The starting design was an antibody Fv of 228 residues, and it sat uncertainly on its target, a bacterial single-stranded DNA-binding protein: the prediction could not place it with any confidence. Every structure and every effect of a mutation described here was computed, not measured.

The target sequence: MLNKVIIMGRITADPELKKTASDKELTSFSVAVDQPPRNGEKKADFFRCTAWGNTAGFISKYFKKGAMILLEGSMHNDDYTDDKGVKHDGMTMTVTSASFTGERKEDASSEV

The starting design: VH: EVQLQQSGAELVRAGSSVKMSCKASGYIFILSAFNWVKQRPGQGLEWIGYIFPVIDKIKYNEKFKGKTTLTVDKSSSTAYMQLRSLTSEDSAVYFCARYEPGKPPGALNYWGQGTTLTVSS VL: DIQMTQTTSSLSASLGDRVTISCRASQDVRKFLNWYQQKPDGTVSLLIYYASDLQSGVPSRFSGSGSGTDYSLTISNLEQEDIATYFCQQYYGSTSTFGGGTKLEIK

This is the structural model for those sequences.
């Protein structure tokens, strides 16, 4: 079975490294992926992402809100109930690989 | 095993151009750039630039703009570097190198064997 | 461009020694600094990344330290295979740059 997702976008809030009850490390964060503009209007798709273990450590150590990130992983059902008790049918990307794109705030002018 | 195989040694005349290659094989990292590094005989390492295939991004060291053109054939996982208007200053070993995703982008942990370029007058 | 200076171009030491190689950046590189080993045959390998993180497969006798503009590579218990040239590299700036290298020889 093939389930492969690759996205590039901006992290919407600083990823925090957390531990489960079984002492496994994870980080959960959202990525905003810009759509092509239509009629001058900017829109983005938002992807919820979870990374585990060494990948979680890497993401939380090197990436902050607004940073561009390149992700590879798989997409899974992840239904949840929000703070208001409303249930949602959701999807979460399990990140298996993360990388820099060569763009950091200090590197933003690096294109040729 | 991840391997970077570079094309063989080149002997070319000053004023001409040369194109060398770097083929990635084994486990292919799609989320990584091909970096190029120059080393003149008896001297240190100098970063030329990178090409990042999956996002179609190229970055050059300012010093090498106009001298170099980086390209990639995504289907064969092969990066190319063309050097033009060759002079004796271009005689060097040229390395390609890549980083593993999940590391900072300067952490080049895979290196090709190098391509020796000799420019004759 | 950020300049990287390795003031010691050549260093001679005995087997079993502790050797420290220095690298100075012309401005703060915020630990975006790597160390590389180049063997006499020309083979280049990553030793240390992010100033102090040991690359997988590198012996623990190698360590890195530093912050700001001043960085060091330390080799404890020097071995014959450590004969090589060692380069620092910053990747904080828009152009990545290397130090001039420190050649290590065994007496």
């Amino acid at each position: 079975m093939l389930n492969k997702v690759i996205i590039m976008g901006r992290i919407t809030a600083d990823p925090e490294l957390k531990k489960t009850a079984s002492d496994k490390e994870l980080t959960s964060f959202s990525v905003a992926v810009d759509q092509p503009p239509r009629n001058g209007e900017k829109k983005a798709d938002f992807f919820r992402c979870t990374a585990w273990g060494n990948t979680a450590g890497f993401i939380s150590k090197y990436f902050k809100k607004g940073a561009m990130i390149l992700l590879e992983g798989s997409m899974h059902n992840d239904d949840y109930t929000d703070d208001k008790g409303v249930k949602h049918d959701g999807m979460t990307m399990t990140v298996t690989s993360a990388s820099f794109t060569g763009e950091r705030k200090e590197d933003a002018s690096s294109e040729v | 095993e991840v391997q970077l195989q570079q094309s063989g040694a080149e002997l070319v005349r000053a004023g001409s151009s040369v194109k060398m290659s770097c083929k990635a094989s084994g486990y292919i990292f799609i989320l990584s750039a091909f970096n190029w590094v120059k080393q003149r005989p008896g001297q240190g390492l100098e970063w030329i630039g990178y090409i990042f295939p999956v996002i179609d991004k190229i970055k050059y060291n300012e010093k090498f703009k106009g001298k170099t053109t980086l390209t990639v054939d995504k289907s064969s996982s092969t990066a190319y570097m063309q050097l033009r208007s060759l002079t004796s200053e271009d005689s060097a070993v040229y390395f390609c190198a890549r980083y593993e995703p999940g590391k900072p982008p300067g952490a080049l942990n895979y290196w090709g064997q190098g391509t020796t370029l000799t420019v004759s007058s | 461009d950020i300049q990287m200076t390795q003031t010691t171009s050549s260093l001679s030491a005995s087997l079993g020694d502790r050797v420290t190689i220095s690298c100075r950046a012309s401005q703060d590189v915020r630990k975006f600094l790597n160390w590389y080993q180049q063997k006499p045959d020309g083979t280049v390998s990553l030793l240390i990344y992010y100033a102090s993180d040991l690359q997988s497969g590198v012996p623990s006798r190698f360590s890195g330290s530093g912050s700001g503009t001043d960085y060091s590579l330390t080799i404890s218990n020097l071995e014959q295979e450590d004969i090589a040239t060692y380069f620092c590299q910053q990747y904080y700036g828009s152009t990545s740059t290397f130090g001039g290298g420190t050649k290590l020889e065994i007496k």

Binder residues are marked HC for the heavy chain or LC for the light chain, and unmarked residues belong to the target. Numbering runs sequentially along each chain, without an antibody scheme. Each design was built on the best one so far, the current lead.

We began with HC P104S in CDR-H3, which was predicted to boost binding. With proline there, the Fv had no reliable placement. With serine it settled, and HC Ser104 just grazed the target's Phe58. So faint a contact hardly explained the gain, but proline restricts the backbone, and removing it may have let the loop fit better. This design became the current lead.

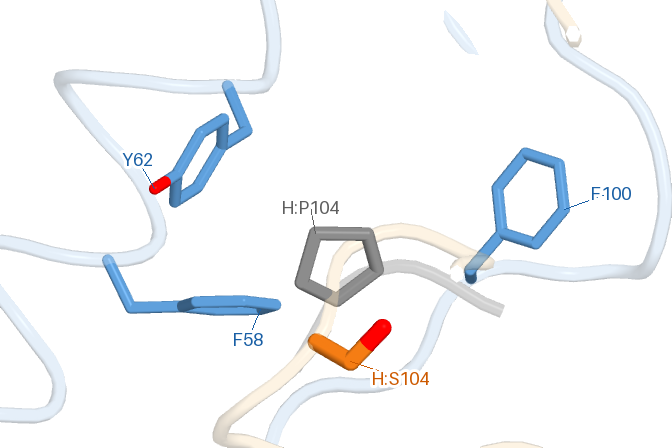
HC P104S, with the old side chain in gray, the new one in orange, and target Phe58, Tyr62 and Phe100 in blue. Only one of the repeated predictions is pictured each time, with dashes for its possible hydrogen bonds; a bond that most other predictions lack is treated as absent in the text.

For HC F52Y in CDR-H2, predicted binding was about flat. The phenylalanine had rested against the target's Leu70 and Thr101. Tyrosine kept Leu70 and traded the Thr101 contact for a hydrogen bond to the backbone of Phe100. Elsewhere, LC Tyr91 met Phe100 while HC Tyr50 left Gly102. Gains and losses apparently cancelled, and phenylalanine stayed.

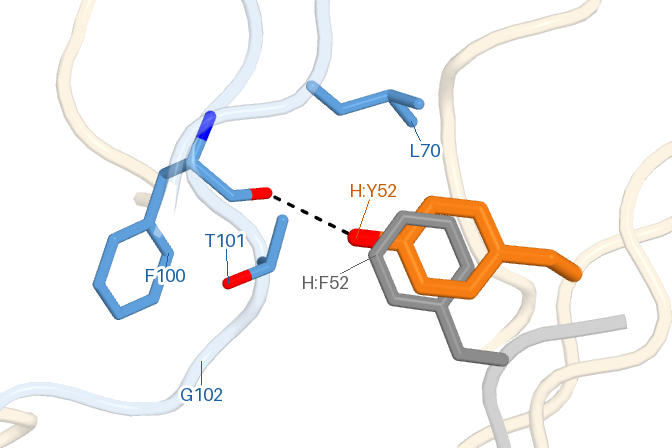
HC F52Y beside target Leu70, Phe100, Thr101 and Gly102.

The modelled effect of HC I58L, also in CDR-H2, was essentially neutral. Neither side chain made lasting contact with the target, so the swap presumably had little to act on. Next door, HC Lys57 gained a salt bridge to Asp107, with no net benefit. The current lead stood.

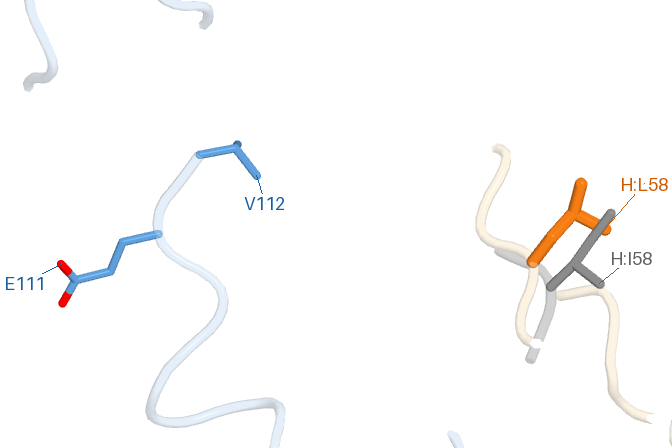
HC I58L with target Glu111 and Val112.

HC I30T, in CDR-H1, came out as affinity-enhancing in the prediction. Isoleucine had made no consistent contact, whereas threonine lay against Glu72, and a smaller, polar side chain plausibly suited that acidic neighbor. LC Tyr92 also gained a backbone hydrogen bond to Arg104, LC Tyr91 reached Phe100, HC Lys57 replaced HC Ile55 against Met8, and HC Tyr50 left Gly102. The benefit may therefore have been spread across the interface. The mutation was carried forward.

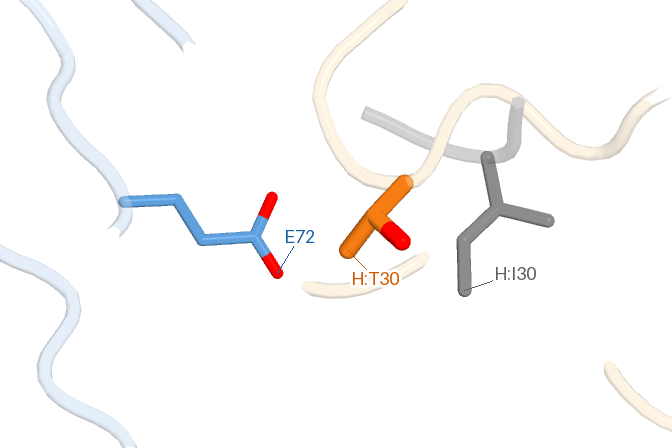
HC I30T near target Glu72, with the old binder laid onto the new pose.

With the current lead as the baseline, LC Y50L in CDR-L2 sharply lowered predicted affinity. The tyrosine had leaned on Lys61 and Tyr62 in a target helix, and with leucine the Fv could no longer be placed reliably. A broad ring can cover both a lysine's hydrocarbon stem and another ring, which a branched side chain probably could not. Tyrosine stayed.

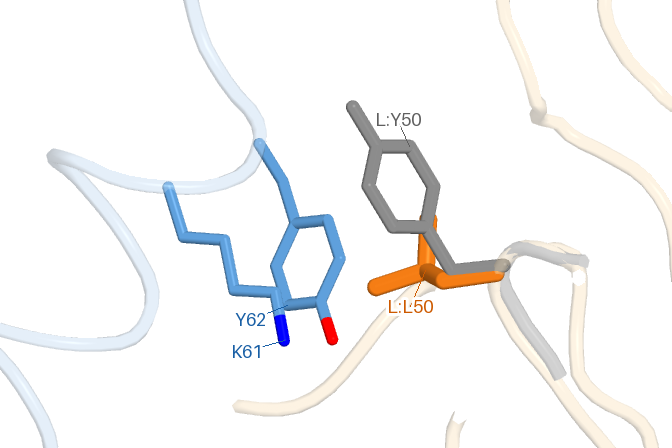
LC Y50L by target Lys61 and Tyr62, with the variant laid onto the earlier design's pose.

In this binder, HC K103E in CDR-H3 was predicted to reduce binding. Lysine and glutamate both only brushed Phe58 and Tyr62, so the local contacts did not explain the cost of reversing the charge. Elsewhere, HC Pro105 gained Phe58, while LC Tyr92 lost its backbone hydrogen bond to Arg104. The mutation was dropped.

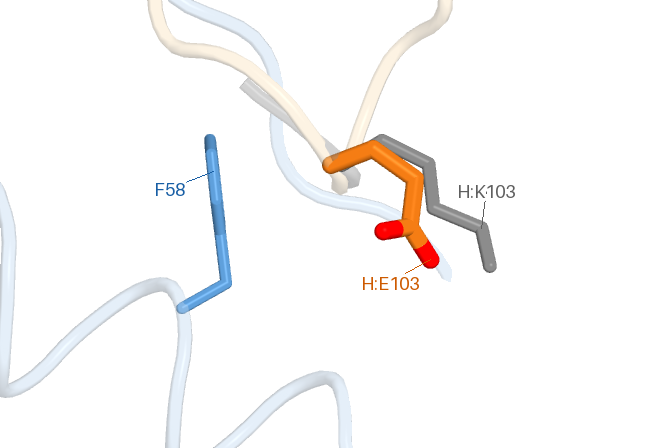
HC K103E next to target Phe58.

For HC L31A, HC I55H and HC P105R together, one in each heavy-chain CDR, predicted binding was far down. HC Leu31 had nestled against Leu70, Leu71 and Glu72, with a backbone hydrogen bond to Ser99. HC Ile55 had touched Leu70, and HC Pro105 had lain against Tyr62 and Phe100. Afterward, no dependable placement remained. Making three nonpolar contacts smaller, polar or charged was probably too much, though no single mutation could be blamed. None was kept.

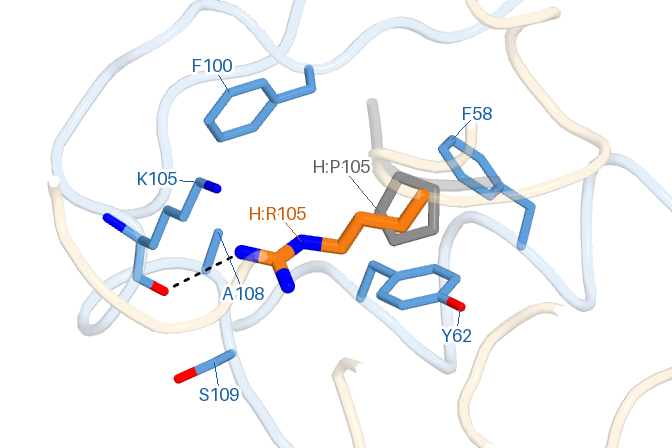
HC P105R among target Phe58, Tyr62, Phe100, Lys105, Ala108 and Ser109.

The computed effect of LC Y49S with LC Y92Q was a reduction in binding. In the framework, LC Tyr49 had skimmed Tyr62, and serine made no lasting contact. In CDR-L3, LC Tyr92 had held Arg104 through packing and a backbone hydrogen bond, while glutamine scarcely reached it. That looked like the larger loss, but the mutations were not separated. Both tyrosines stayed.

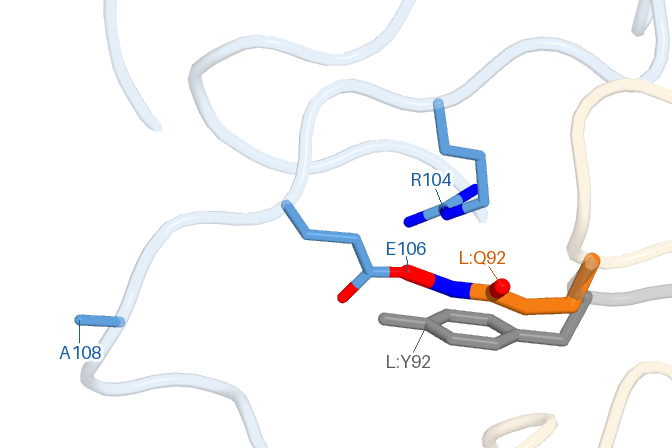
LC Y92Q with target Arg104, Glu106 and Ala108.

LC Y50I was modelled as strongly affinity-reducing. Isoleucine kept the tyrosine's contact with Tyr62 but lost Lys61, and a new contact between HC Pro105 and Phe58 did not compensate. Taken with the leucine result, this suggested that hydrophobicity alone was not enough against this helix. The current lead was unchanged.

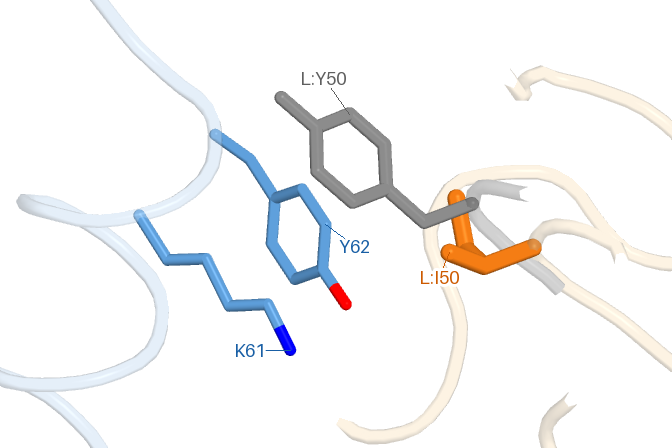
LC Y50I facing target Lys61 and Tyr62.

Relative to the current lead, HC Y99W with HC G106M, both in CDR-H3, raised predicted affinity. Tryptophan kept the tyrosine's hydrogen bond to Ser99 but lost the one to the Phe100 backbone. Methionine pressed against Phe100 and Gly102, where glycine had hardly met Phe100. HC Leu31 gained Ala98, HC Val54 gained Ile6, and HC Ile55 took Met8 back from HC Lys57, while LC Tyr91 left Phe100. Added nonpolar packing plausibly outweighed the losses. The credit belonged to the pair, and both were carried forward.

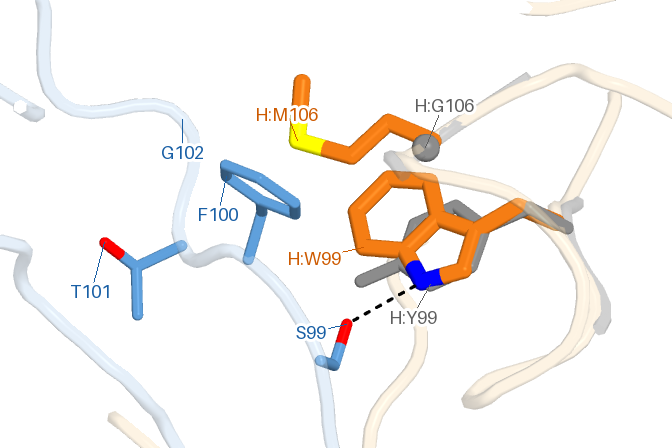
HC Y99W and HC G106M along target Ser99, Phe100, Thr101 and Gly102.

The combination of HC K57R, LC Y91T and LC G93Y was expected to boost binding. In CDR-H2, the lysine's salt bridge to Glu103 gave way to arginine lying against Met8. In CDR-L3, LC Thr91 lightly touched Arg104, where tyrosine had lacked a steady partner, and LC Tyr93 grazed Glu106, where glycine had grazed Arg104. LC Phe32 gained packing with Arg104, and LC Asp53 lost a hydrogen bond to Tyr62. No single exchange clearly explained the gain, and all three mutations entered the current lead.

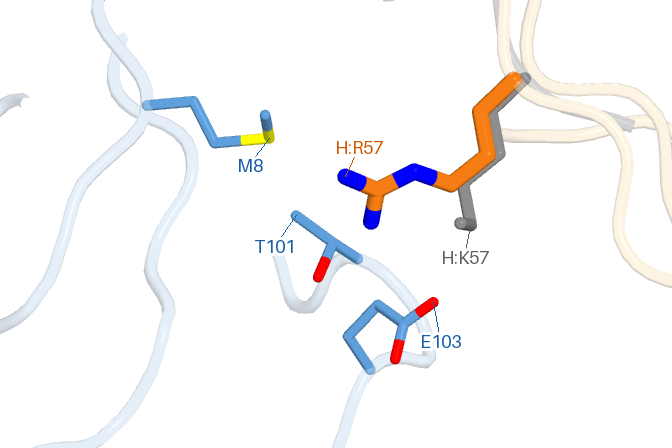
HC K57R with target Met8, Thr101 and Glu103.

For HC K103L, computed binding was down steeply. Lysine had glanced off Phe58 and Tyr62, and leucine made equally faint contact with Phe58 and Phe100. LC Asp53 regained its hydrogen bond to Tyr62, but LC Tyr92 stopped packing against Arg104. The local contacts did not account for so large a fall, so the effect may have been indirect. Lysine was retained.

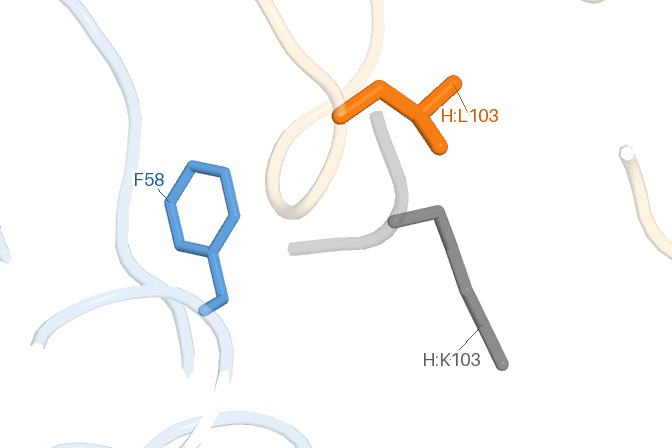
HC K103L beside target Phe58.

Judged against the current lead, the predicted effect of HC P105F was weaker binding. Proline had spanned Tyr62 and Phe100, whereas phenylalanine lay against Phe100 and Gly102, giving up the helix. HC Arg57 also swapped Met8 for a hydrogen bond to the Thr101 backbone. The compact proline ring probably fitted the two aromatic residues better, and it stayed.

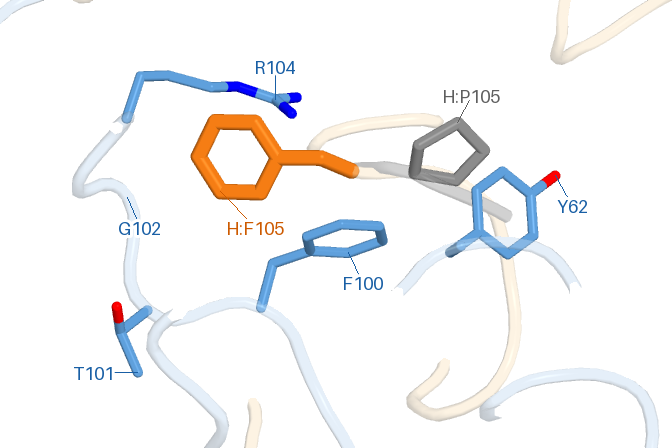
HC P105F among target Tyr62, Phe100, Thr101, Gly102 and Arg104.

HC L31K with LC Y93F was predicted to be strongly affinity-reducing. The leucine had covered Leu70 through Glu72 and Ser97 through Ser99, with a backbone hydrogen bond to Ser99. Lysine offered only a salt bridge to Glu72, and HC Trp99 lost its bond to Ser99. LC Phe93 sat closer against Glu106 than tyrosine had, and LC Tyr92 moved its packing from Arg104 to Lys105. Losing the leucine's broad contact seemed the likelier cause, though it was not isolated. Neither mutation was kept.

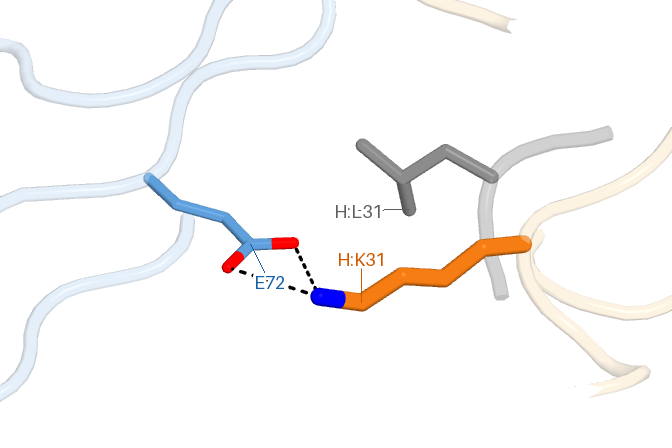
HC L31K near target Glu72, with the old binder laid onto the new pose.

Against the same baseline, HC Y50D, HC P101E and HC K103W greatly lowered modelled affinity. In CDR-H2, HC Tyr50 had lain on Thr101 and bonded to its backbone, while aspartate held nothing steadily. In CDR-H3, HC Pro101 had skimmed Ser97 through Ser99. Glutamate hydrogen-bonded to Ser97 but brought its negative charge close to Glu72. HC Trp103, like lysine, only brushed Phe58 and Tyr62, and HC Arg57 again left Met8 for the Thr101 backbone. Lost packing, repulsion and removal of the lysine could all have contributed. The design was set aside.

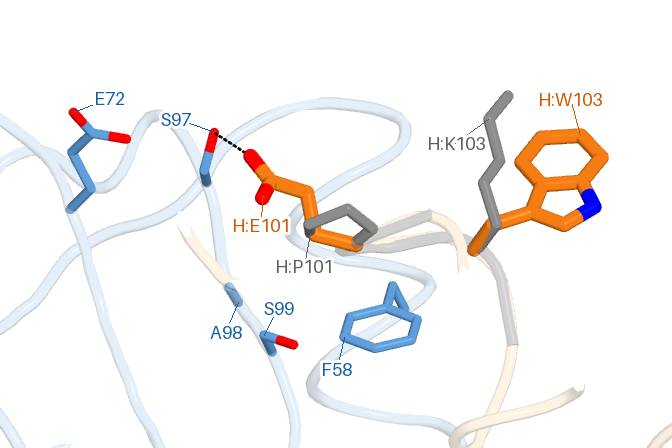
HC P101E and HC K103W with target Phe58, Glu72, Ser97, Ala98 and Ser99.

In this binder, HC S104R with LC Y50F reduced predicted binding. Serine had lightly touched Phe58 and Phe100, and arginine grazed only Phe58. Phenylalanine kept the tyrosine's contacts with Lys61 and Tyr62. The contacts left it unclear whether the bulky, charged arginine or the missing hydroxyl mattered, and the current lead remained.

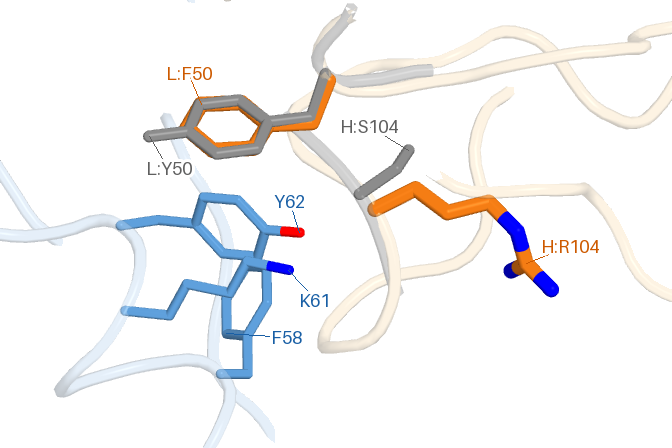
LC Y50F and HC S104R around target Phe58, Lys61 and Tyr62.

For LC Y92E, expected binding was roughly flat, although the pose shifted. Glutamate kept the backbone hydrogen bond to Arg104 and replaced the ring's packing with salt bridges to Arg104 and Lys105. It also lay against Lys105 and bonded to it backbone to backbone. HC Tyr50 and HC Arg57 gained bonds to the backbones of Gly102 and Thr101, respectively, and HC Trp99 met Phe100. However, HC Leu31 came away from Leu70, Leu71 and Glu72, which may have cancelled the benefit of matching charges. Tyrosine stayed.

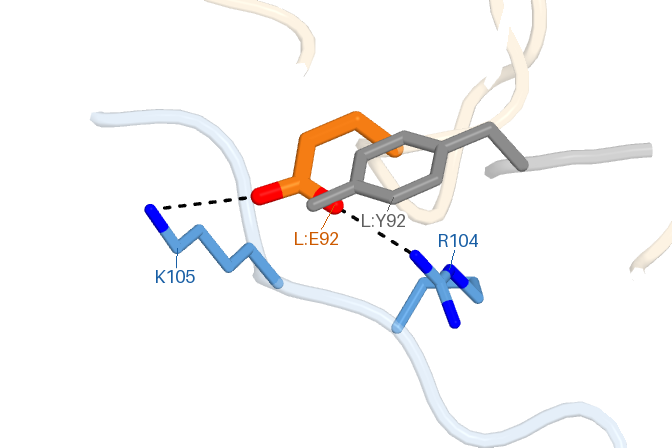
LC Y92E beside target Arg104 and Lys105.

The computed effect of HC S104P with LC G93Y's reversal, LC Y93G, was a large reduction in binding. Both mutations restored starting residues. Proline pressed on Tyr62 in place of serine's light contacts with Phe58 and Phe100, and glycine grazed Glu103 where tyrosine had grazed Glu106. HC Pro105 moved from Tyr62 to Arg104, HC Met106 lost Phe100, HC Arg57 traded Met8 for the Thr101 backbone, and HC Lys59 gained a salt bridge to Glu103. This fitted the idea that proline at HC 104 distorted CDR-H3, though the light-chain mutation may have contributed. Neither was adopted.

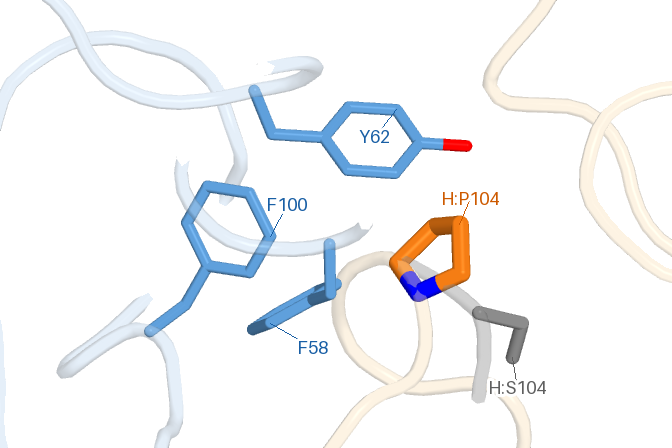
HC S104P with target Phe58, Tyr62 and Phe100.

The best design overall therefore carried HC I30T, HC K57R, HC Y99W, HC P104S, HC G106M, LC Y91T and LC G93Y. Its interface was modelled with confidence, and its predicted binding was far better than at the start.

Its sequence: VH: EVQLQQSGAELVRAGSSVKMSCKASGYIFTLSAFNWVKQRPGQGLEWIGYIFPVIDRIKYNEKFKGKTTLTVDKSSSTAYMQLRSLTSEDSAVYFCARWEPGKSPMALNYWGQGTTLTVSS VL: DIQMTQTTSSLSASLGDRVTISCRASQDVRKFLNWYQQKPDGTVSLLIYYASDLQSGVPSRFSGSGSGTDYSLTISNLEQEDIATYFCQQTYYSTSTFGGGTKLEIK

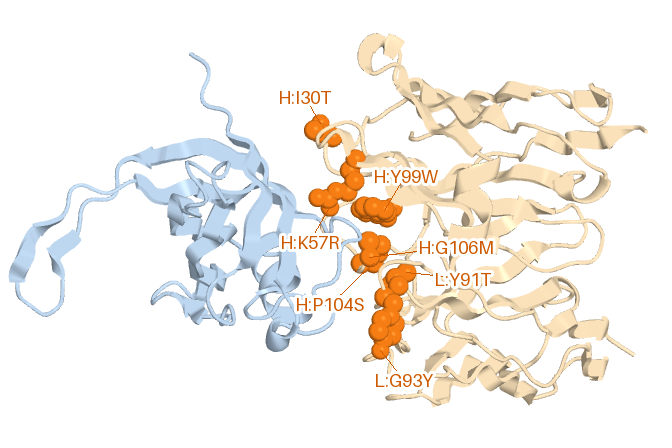
The whole final complex, with the target in pale blue, the binder in pale orange, and side chains that differ from the start as orange spheres.

So what did this target want from a binder? On its strands and the adjoining loop, the predictions favored broad nonpolar cover. HC Leu31 spanned Leu70 through Glu72 and Ser97 through Ser99, while HC Phe52, HC Val54, HC Ile55 and HC Arg57 together covered Ile6, Met8, Leu70 and Thr101. Hydrogen bonds accompanied that packing, from HC Tyr50 to the Thr101 backbone, from HC Trp99 to Ser99, and between the backbones of HC Gly102 and Ala98.

At the helix, they favored an aromatic ring, LC Tyr50, against Lys61 and Tyr62, with acidic LC Asp53 pairing with Lys61. Around Phe100 they favored compact HC Pro105 and nonpolar HC Met106 and LC Phe32. Arg104 was held by the rings of LC Phe32 and LC Tyr92 and by a hydrogen bond from LC Ser94 to its backbone, with glutamate an even trade at LC 92. Positions with little contact mattered too: threonine was preferred at HC 30, lysine at HC 103 and serine at HC 104.

The predictions argued against aliphatic side chains at LC 50, proline at HC 104, a bulky ring at HC 105 and replacing HC Lys103. Less certainly, since those mutations came in groups, they also disfavored placing an acid beside Glu72 or giving up HC Leu31's broad packing for a salt bridge.